Researcher: The target is a LytTR family transcriptional regulator DNA-binding domain-containing protein from Cohnella.

Target sequence: MWLSVTRDQEGRSGLLNVSIEDVLYLESDFEKWVRVHTREEHFYIAGTLIYWTNAFQAAGHAFQKVDRNIVVHEPKIKRLDPVFAMAYFDCEIDKHAKKITLAQKYYKELVRKAGQHELTIMIAAAT

Starting nanobody, numbered sequentially along the chain: QVQLQESGGGLVQAGGSLRLTCALSERDYEIVFLGWFRQPPGKEREFVASLNWKSGRTHYTDSVKGRFTISRDNAENTLYLQMNSLKTEDTAVYYCAAIAFSYDDPDDLYIYWGQGTQVTVSS

Folding the sequences together gives this model.
Amino acid sequence: MWLSVTRDQEGRSGLLNVSIEDVLYLESDFEKWVRVHTREEHFYIAGTLIYWTNAFQAAGHAFQKVDRNIVVHEPKIKRLDPVFAMAYFDCEIDKHAKKITLAQKYYKELVRKAGQHELTIMIAAAT
Amino acid sequence: QVQLQESGGGLVQAGGSLRLTCALSERDYEIVFLGWFRQPPGKEREFVASLNWKSGRTHYTDSVKGRFTISRDNAENTLYLQMNSLKTEDTAVYYCAAIAFSYDDPDDLYIYWGQGTQVTVSS
Repeated sequence: MWLSVTRDQEGRSGLLNVSIEDVLYLESDFEKWVRVHTREEHFYIAGTLIYWTNAFQAAGHAFQKVDRNIVVHEPKIKRLDPVFAMAYFDCEIDKHAKKITLAQKYYKELVRKAGQHELTIMIAAAT
Repeated sequence: QVQLQESGGGLVQAGGSLRLTCALSERDYEIVFLGWFRQPPGKEREFVASLNWKSGRTHYTDSVKGRFTISRDNAENTLYLQMNSLKTEDTAVYYCAAIAFSYDDPDDLYIYWGQGTQVTVSS
């Protein structure tokens, strides 16, 4: 399944396709645009976080709102820092690794899912 | 609440081994993860190893992989850290930790820490 995105907020760069399986999370600045994050880069789509969350969930993809401005592709979470409630998308991380902050409610749900083996997540503080 | 007490620390020569023990007291809680953390002199507390309570799956920080083993004994309610091939950079206060939900209020998630045990590795 593919998502049509642009490299800039205005669409001047033209359309390109990103696989939904490469999408880690969506981010909004509460204006017009949604930023689509992959492992190495980000892209832009039109619309709202609510619209895209509904669309992905209806298509059977496990996207969840985890903060006001963040919707995560939940199976892509690989590491959780329980001290700061931060989620990472690789077990090995460096200073450039993409990460997201979790609201307390979602953080607790994620820990429970990981403990019940519904998700495979490494529990580790960042070093 | 969970109470944790570490033991087994001490002075050891580089290349040696130690086994840390963490006794857990049972309370009205649901343990989700167990782990070991360490605080080297003058540095922040850092992750060493974790164990998923239900599945038994383990994870290790890269610097200890192949040398340290986390395990538990459910019959004695005890968490272990077997530390082999010790290096001077392993010198730290070691803490066991439990991540648990309360049975009385299952939305309450806590991290419980032990008091710590000193490990000193001499060259």

Modeller: All structures and binding outcomes here are computed predictions, not measurements.

Researcher: The first candidate swaps binder W to A at position 53, I to F at 99, Y to R at 103 and Y to D at 110. Is it less sticky?

Modeller: Yes, it is predicted to be less sticky, with no reliable pose. Only I99 had a steady contact, with target P82, but no single swap can be blamed.

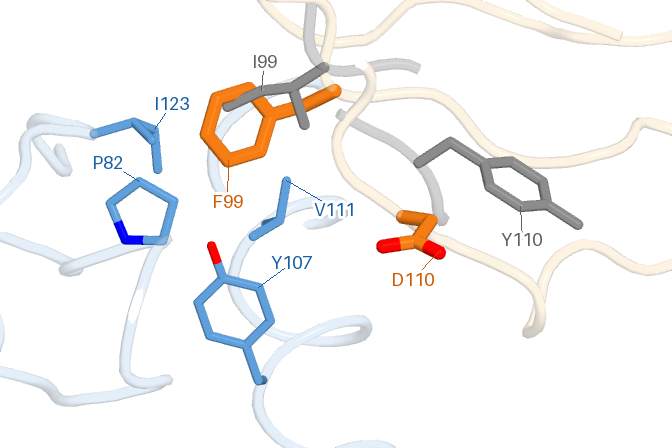
I to F at 99 and Y to D at 110 near target P82 and Y107, with old side chains gray, new ones orange and target residues blue. The close-ups each come from a single predicted structure, whose polar contacts are dashed; the discussion ignores those that don't recur across predictions.

Researcher: Verdict on F to L at position 33, K to N at 54, F to Y at 101 and L to I at 109?

Modeller: Detrimental, by prediction. F33 lay against target A114, G115 and I123, while binder F101 and L109 shared target K108 and V111. These swaps may disturb that fit, though the new pose is uncertain.

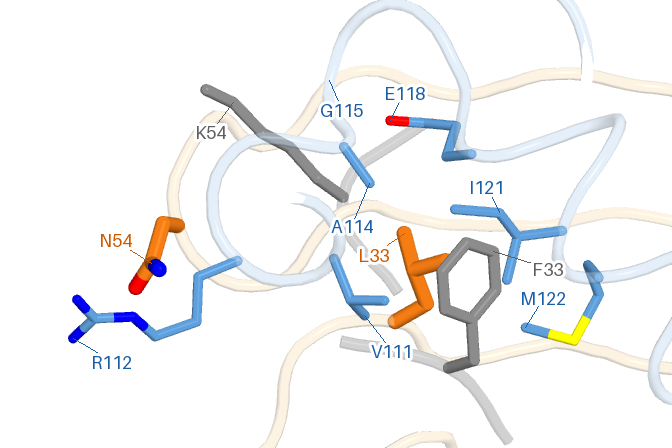
F to L at 33 and K to N at 54, near target A114 and G115.

Researcher: How does H in place of F at position 101 fare alone?

Modeller: It is predicted to fare worse, without a dependable pose. Smaller, more polar histidine probably covers target V111 and the carbon stems of K108 and R112 less well.

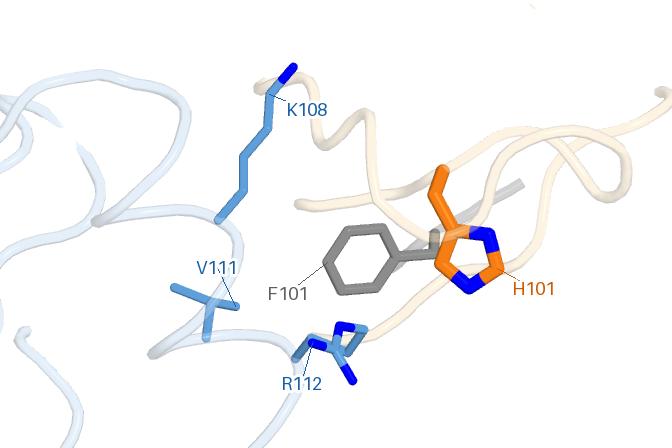
F to H at 101, near target K108, V111 and R112.

Researcher: Improvement or regression for V to I at position 32, F to T at 33, S to R at 55 and P to Y at 106?

Modeller: A predicted regression, so the start remains the running best. Threonine may not replace F33's ring against target A114 and I123, but the pose is unresolved and the swaps inseparable.

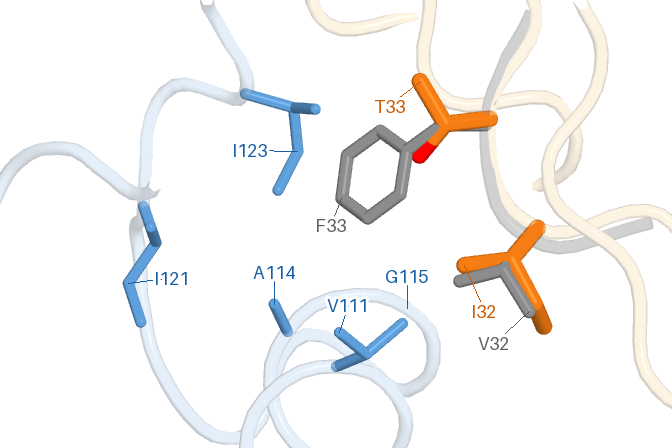
F to T at 33 and V to I at 32, overlaid on the earlier pose near target V111 and A114.

Researcher: Does I to L at position 99 loosen binding?

Modeller: No, predicted binding tightens, making this the running best. Leucine keeps target P82 and also reaches V111. Branching farther from the backbone seems to suit this hydrophobic patch.

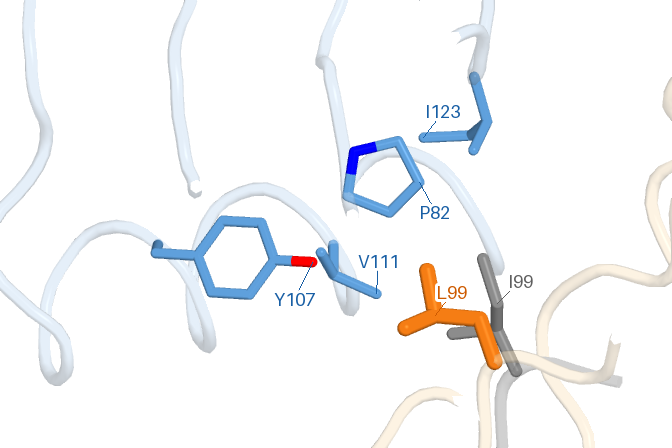
I to L at 99, near target P82 and V111.

Researcher: Verdict on L to P at position 109?

Modeller: Detrimental in the prediction. Proline still touches target Y107, K108 and V111, but its rigidity may shift the interface. Binder D108 gains a salt bridge to target K108, while binder N52 and D107 lose hydrogen bonds and F47 leaves target M122.

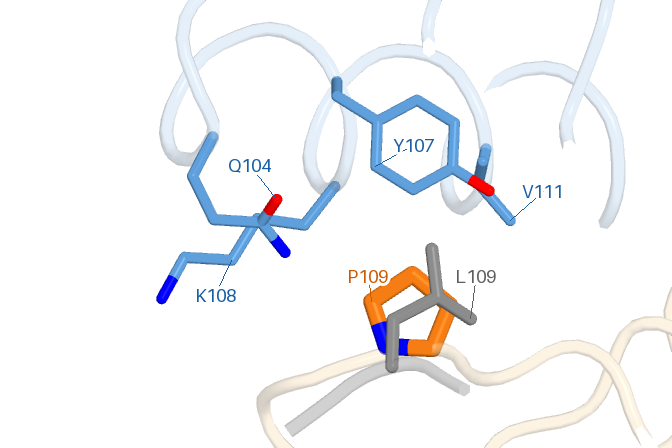
L to P at 109, near target Y107, K108 and V111.

Researcher: How do F to M at position 33 and S to K at 50 fare?

Modeller: Far worse, as modelled, with no settled pose. Both old residues met target I123, S50 through a hydrogen bond to its backbone. A long, charged lysine may fit poorly there.

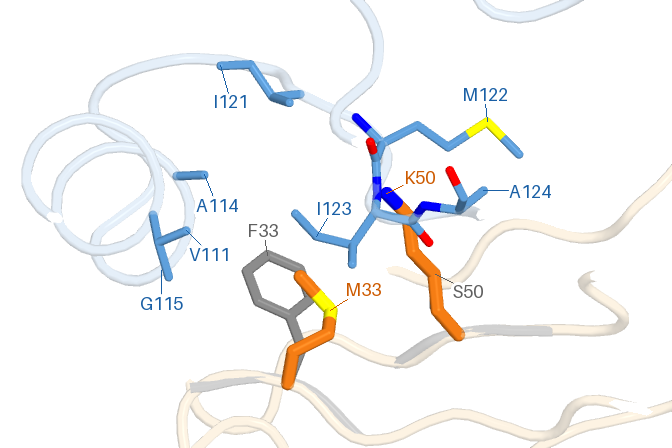
F to M at 33 and S to K at 50, overlaid on the earlier pose near target A114 and I123.

Researcher: Improvement or regression for F to T at position 33, R to M at 57, L to N at 99 and P to L at 106?

Modeller: A large predicted regression, with the placement uncertain. Polar residues at 33 and 99 plausibly sacrifice hydrophobic contact with target I123, P82 and V111.

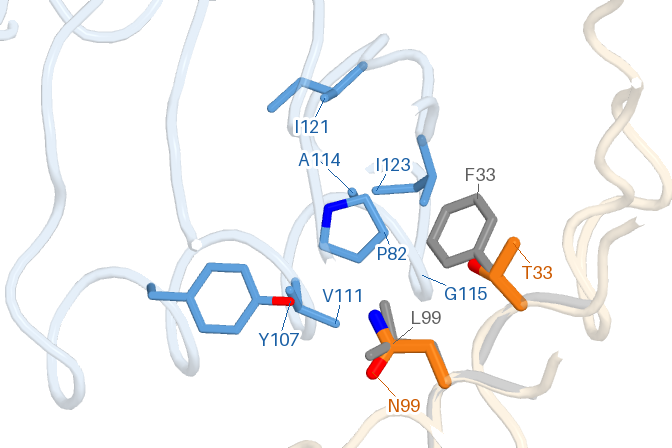
F to T at 33 and L to N at 99, overlaid on the earlier pose near target P82 and I123.

Researcher: With S to D at position 55 and R to Y at 57, is the binder less sticky?

Modeller: No, it is predicted to be far stickier and becomes the running best. D55 adds a hydrogen bond to target H117, which serine only leaned on. Where arginine grazed H117, tyrosine's ring covers it and T120. Binder N52 and K54 also gain hydrogen bonds, to target G115 and Q116 respectively.

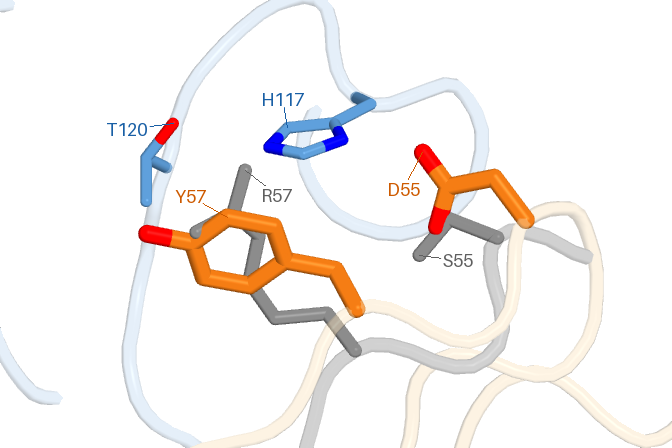
R to Y at 57 and S to D at 55, near target H117 and T120.

Researcher: Verdict on Y to R at position 103, P to Q at 106, D to Y at 108 and L to P at 109?

Modeller: Beneficial, by prediction, and all four carry forward. Unlike aspartate, Y108 rests on target Q104 and Y107, and binder L99 now reaches target I123. Positions 106 and 109 keep their contacts, and 103 still has no steady partner. The added ring may help, but it is not isolated; P109 alone was harmful.

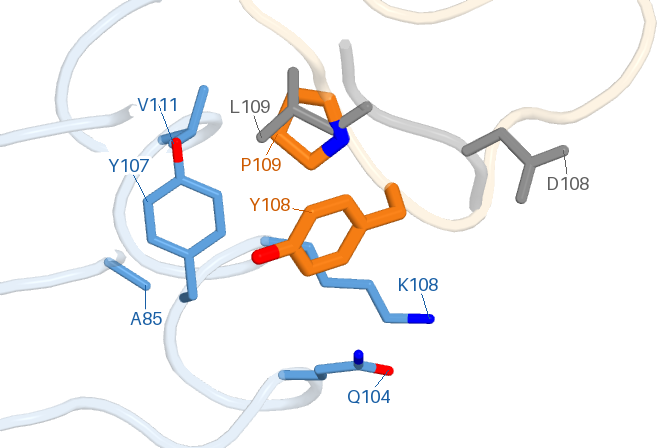
L to P at 109 and D to Y at 108, near target Q104 and Y107.

Researcher: How do D to V at position 55 and Y to L at 57 fare?

Modeller: Worse, as computed. Valine touches target H117 but cannot form aspartate's hydrogen bond, and leucine only brushes H117 and T120. Binder I111 also loses target P82.

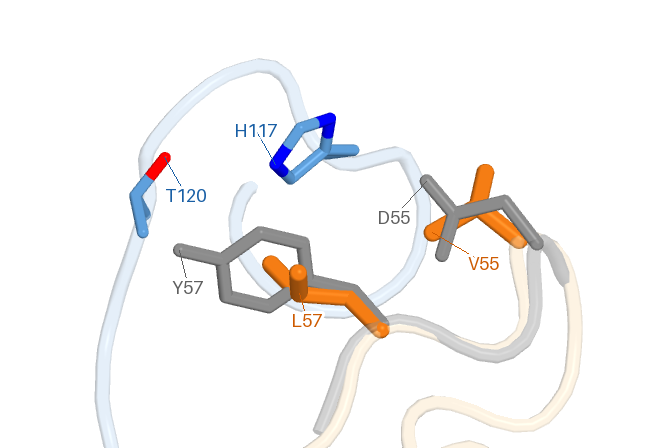
Y to L at 57 and D to V at 55, near target H117 and T120.

Researcher: Improvement or regression for N to D at position 52 and Q to D at 106?

Modeller: A large predicted regression, without a trustworthy pose. N52 hydrogen-bonded to the target backbone at A114 and G115, and aspartate's lack of an amide donor may matter. Binder Q106 held target R112 through its own backbone, so that swap's effect is unclear.

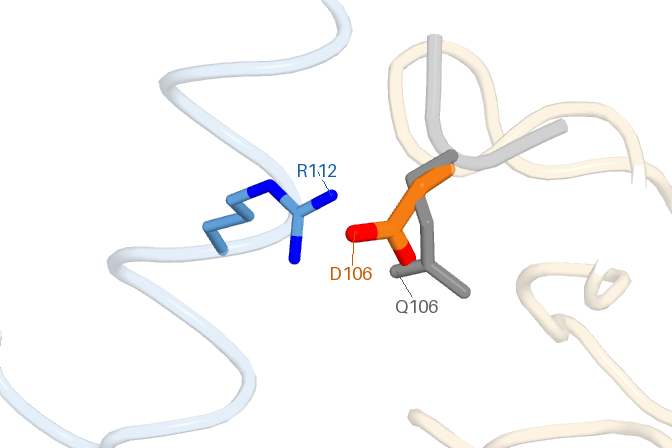
Q to D at 106, overlaid on the earlier pose near target R112.

Researcher: Do Y to G at position 108 and I to T at 111 weaken binding?

Modeller: Yes, predicted binding is much weaker. Glycine makes a backbone hydrogen bond to target Q104 but gives up the ring's packing there and on Y107. Threonine scarcely reaches target P82, isoleucine's partner, and binder Q106 loses its bond to target R112.

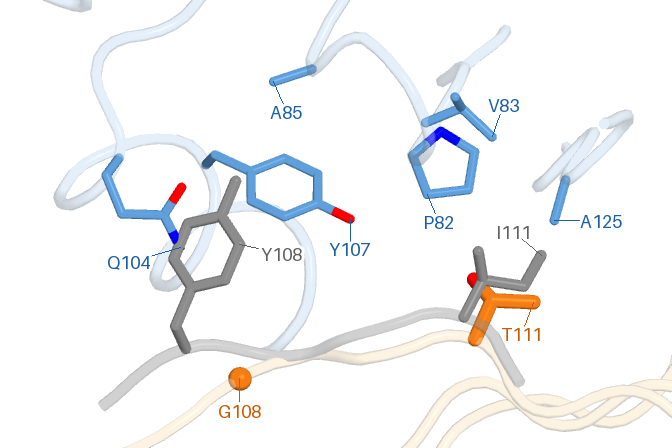
Y to G at 108 and I to T at 111, near target P82, Q104 and Y107.

Researcher: Verdict on S to H at position 50 and N to Y at 52?

Modeller: Strongly detrimental, as modelled. Histidine meets target M122, while tyrosine touches A114 and H117 and bonds to I121's backbone. But asparagine's bonds to target A114 and G115 vanish, and binder F33 loses G115, suggesting the rings displace a close fit.

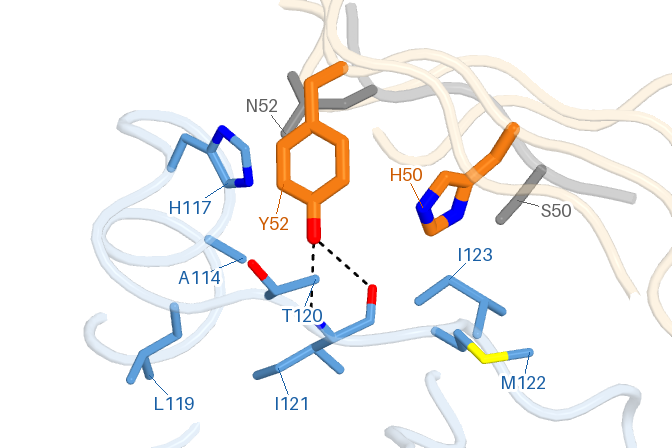
N to Y at 52 and S to H at 50, near target A114, I121 and M122.

Researcher: How does D to T at position 55 fare?

Modeller: It is predicted to fare worse. Threonine stays against target H117 without the hydrogen bond, suggesting that aspartate's bond or charge matters.

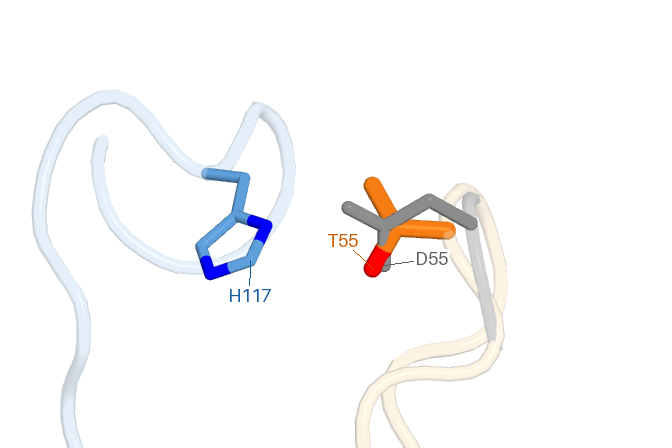
D to T at 55, near target H117.

Researcher: Improvement or regression for D to S at position 55, Y to R at 57, L to W at 99 and Q to P at 106?

Modeller: A large predicted regression, with no clear pose. It undoes the favorable pair facing target H117, and tryptophan may crowd leucine's place among target P82, V111 and I123.

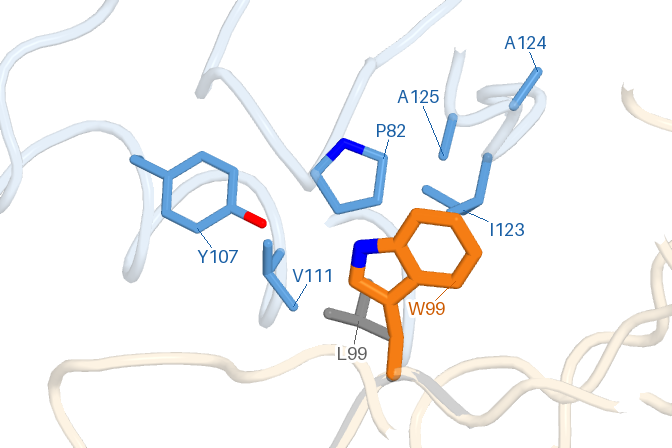
L to W at 99, overlaid on the earlier pose near target P82, V111 and I123.

Researcher: With Y to R at position 57 and Y to D at 108, is the binder less sticky?

Modeller: Yes, far less sticky by prediction. Arginine hydrogen-bonds to target T120 and aspartate to Q104, but the rings' contacts with target H117 and Y107 disappear, and binder F33 and N52 lose target G115. The new bonds apparently cannot compensate.

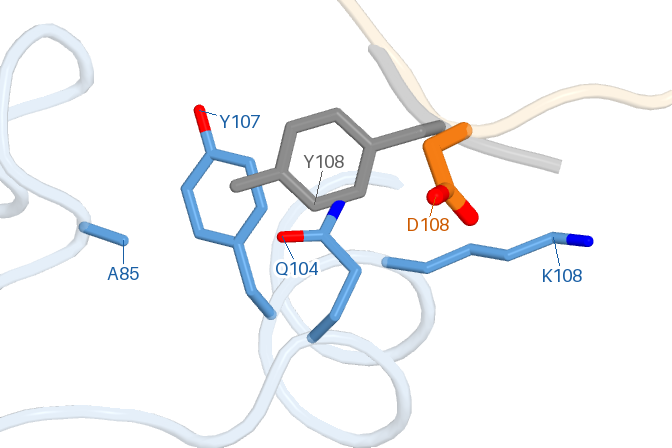
Y to D at 108, near target Q104 and Y107.

Researcher: Which design is best overall?

Modeller: The one carrying D55, Y57, L99, R103, Q106, Y108 and P109. It is predicted to bind far better than the start, with a confidently modelled interface: QVQLQESGGGLVQAGGSLRLTCALSERDYEIVFLGWFRQPPGKEREFVASLNWKDGYTHYTDSVKGRFTISRDNAENTLYLQMNSLKTEDTAVYYCAALAFSRDDQDYPYIYWGQGTQVTVSS

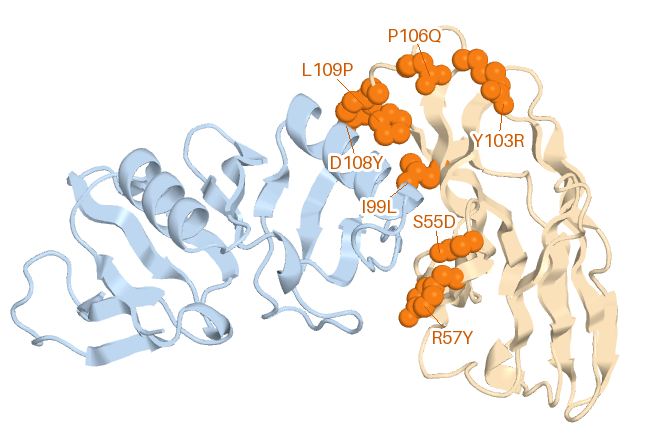
The final complex, with the target pale blue, the binder pale orange and changed side chains as orange spheres.

Researcher: What does this target want from a binder?

Modeller: The predictions favor fitted hydrophobic contact: binder L99 among target P82, V111 and I123, binder F33 over target A114, G115 and I123, and binder F101 on target V111 and R112. Tyrosines at 57 and 108 appear to extend that coverage, though neither was changed alone.

They also favor specific polar partners: an amide at binder 52 for the target backbone at A114 and G115, and aspartate at 55 for target H117.

They disfavor designs with bulk at 50 and 52, polar or aromatic residues at 99, or rings removed from 33, 57 or 108, although that evidence comes from combined swaps. Histidine at 101 and threonine at 55 are each disfavored alone, and proline at 109 is favored only alongside other changes.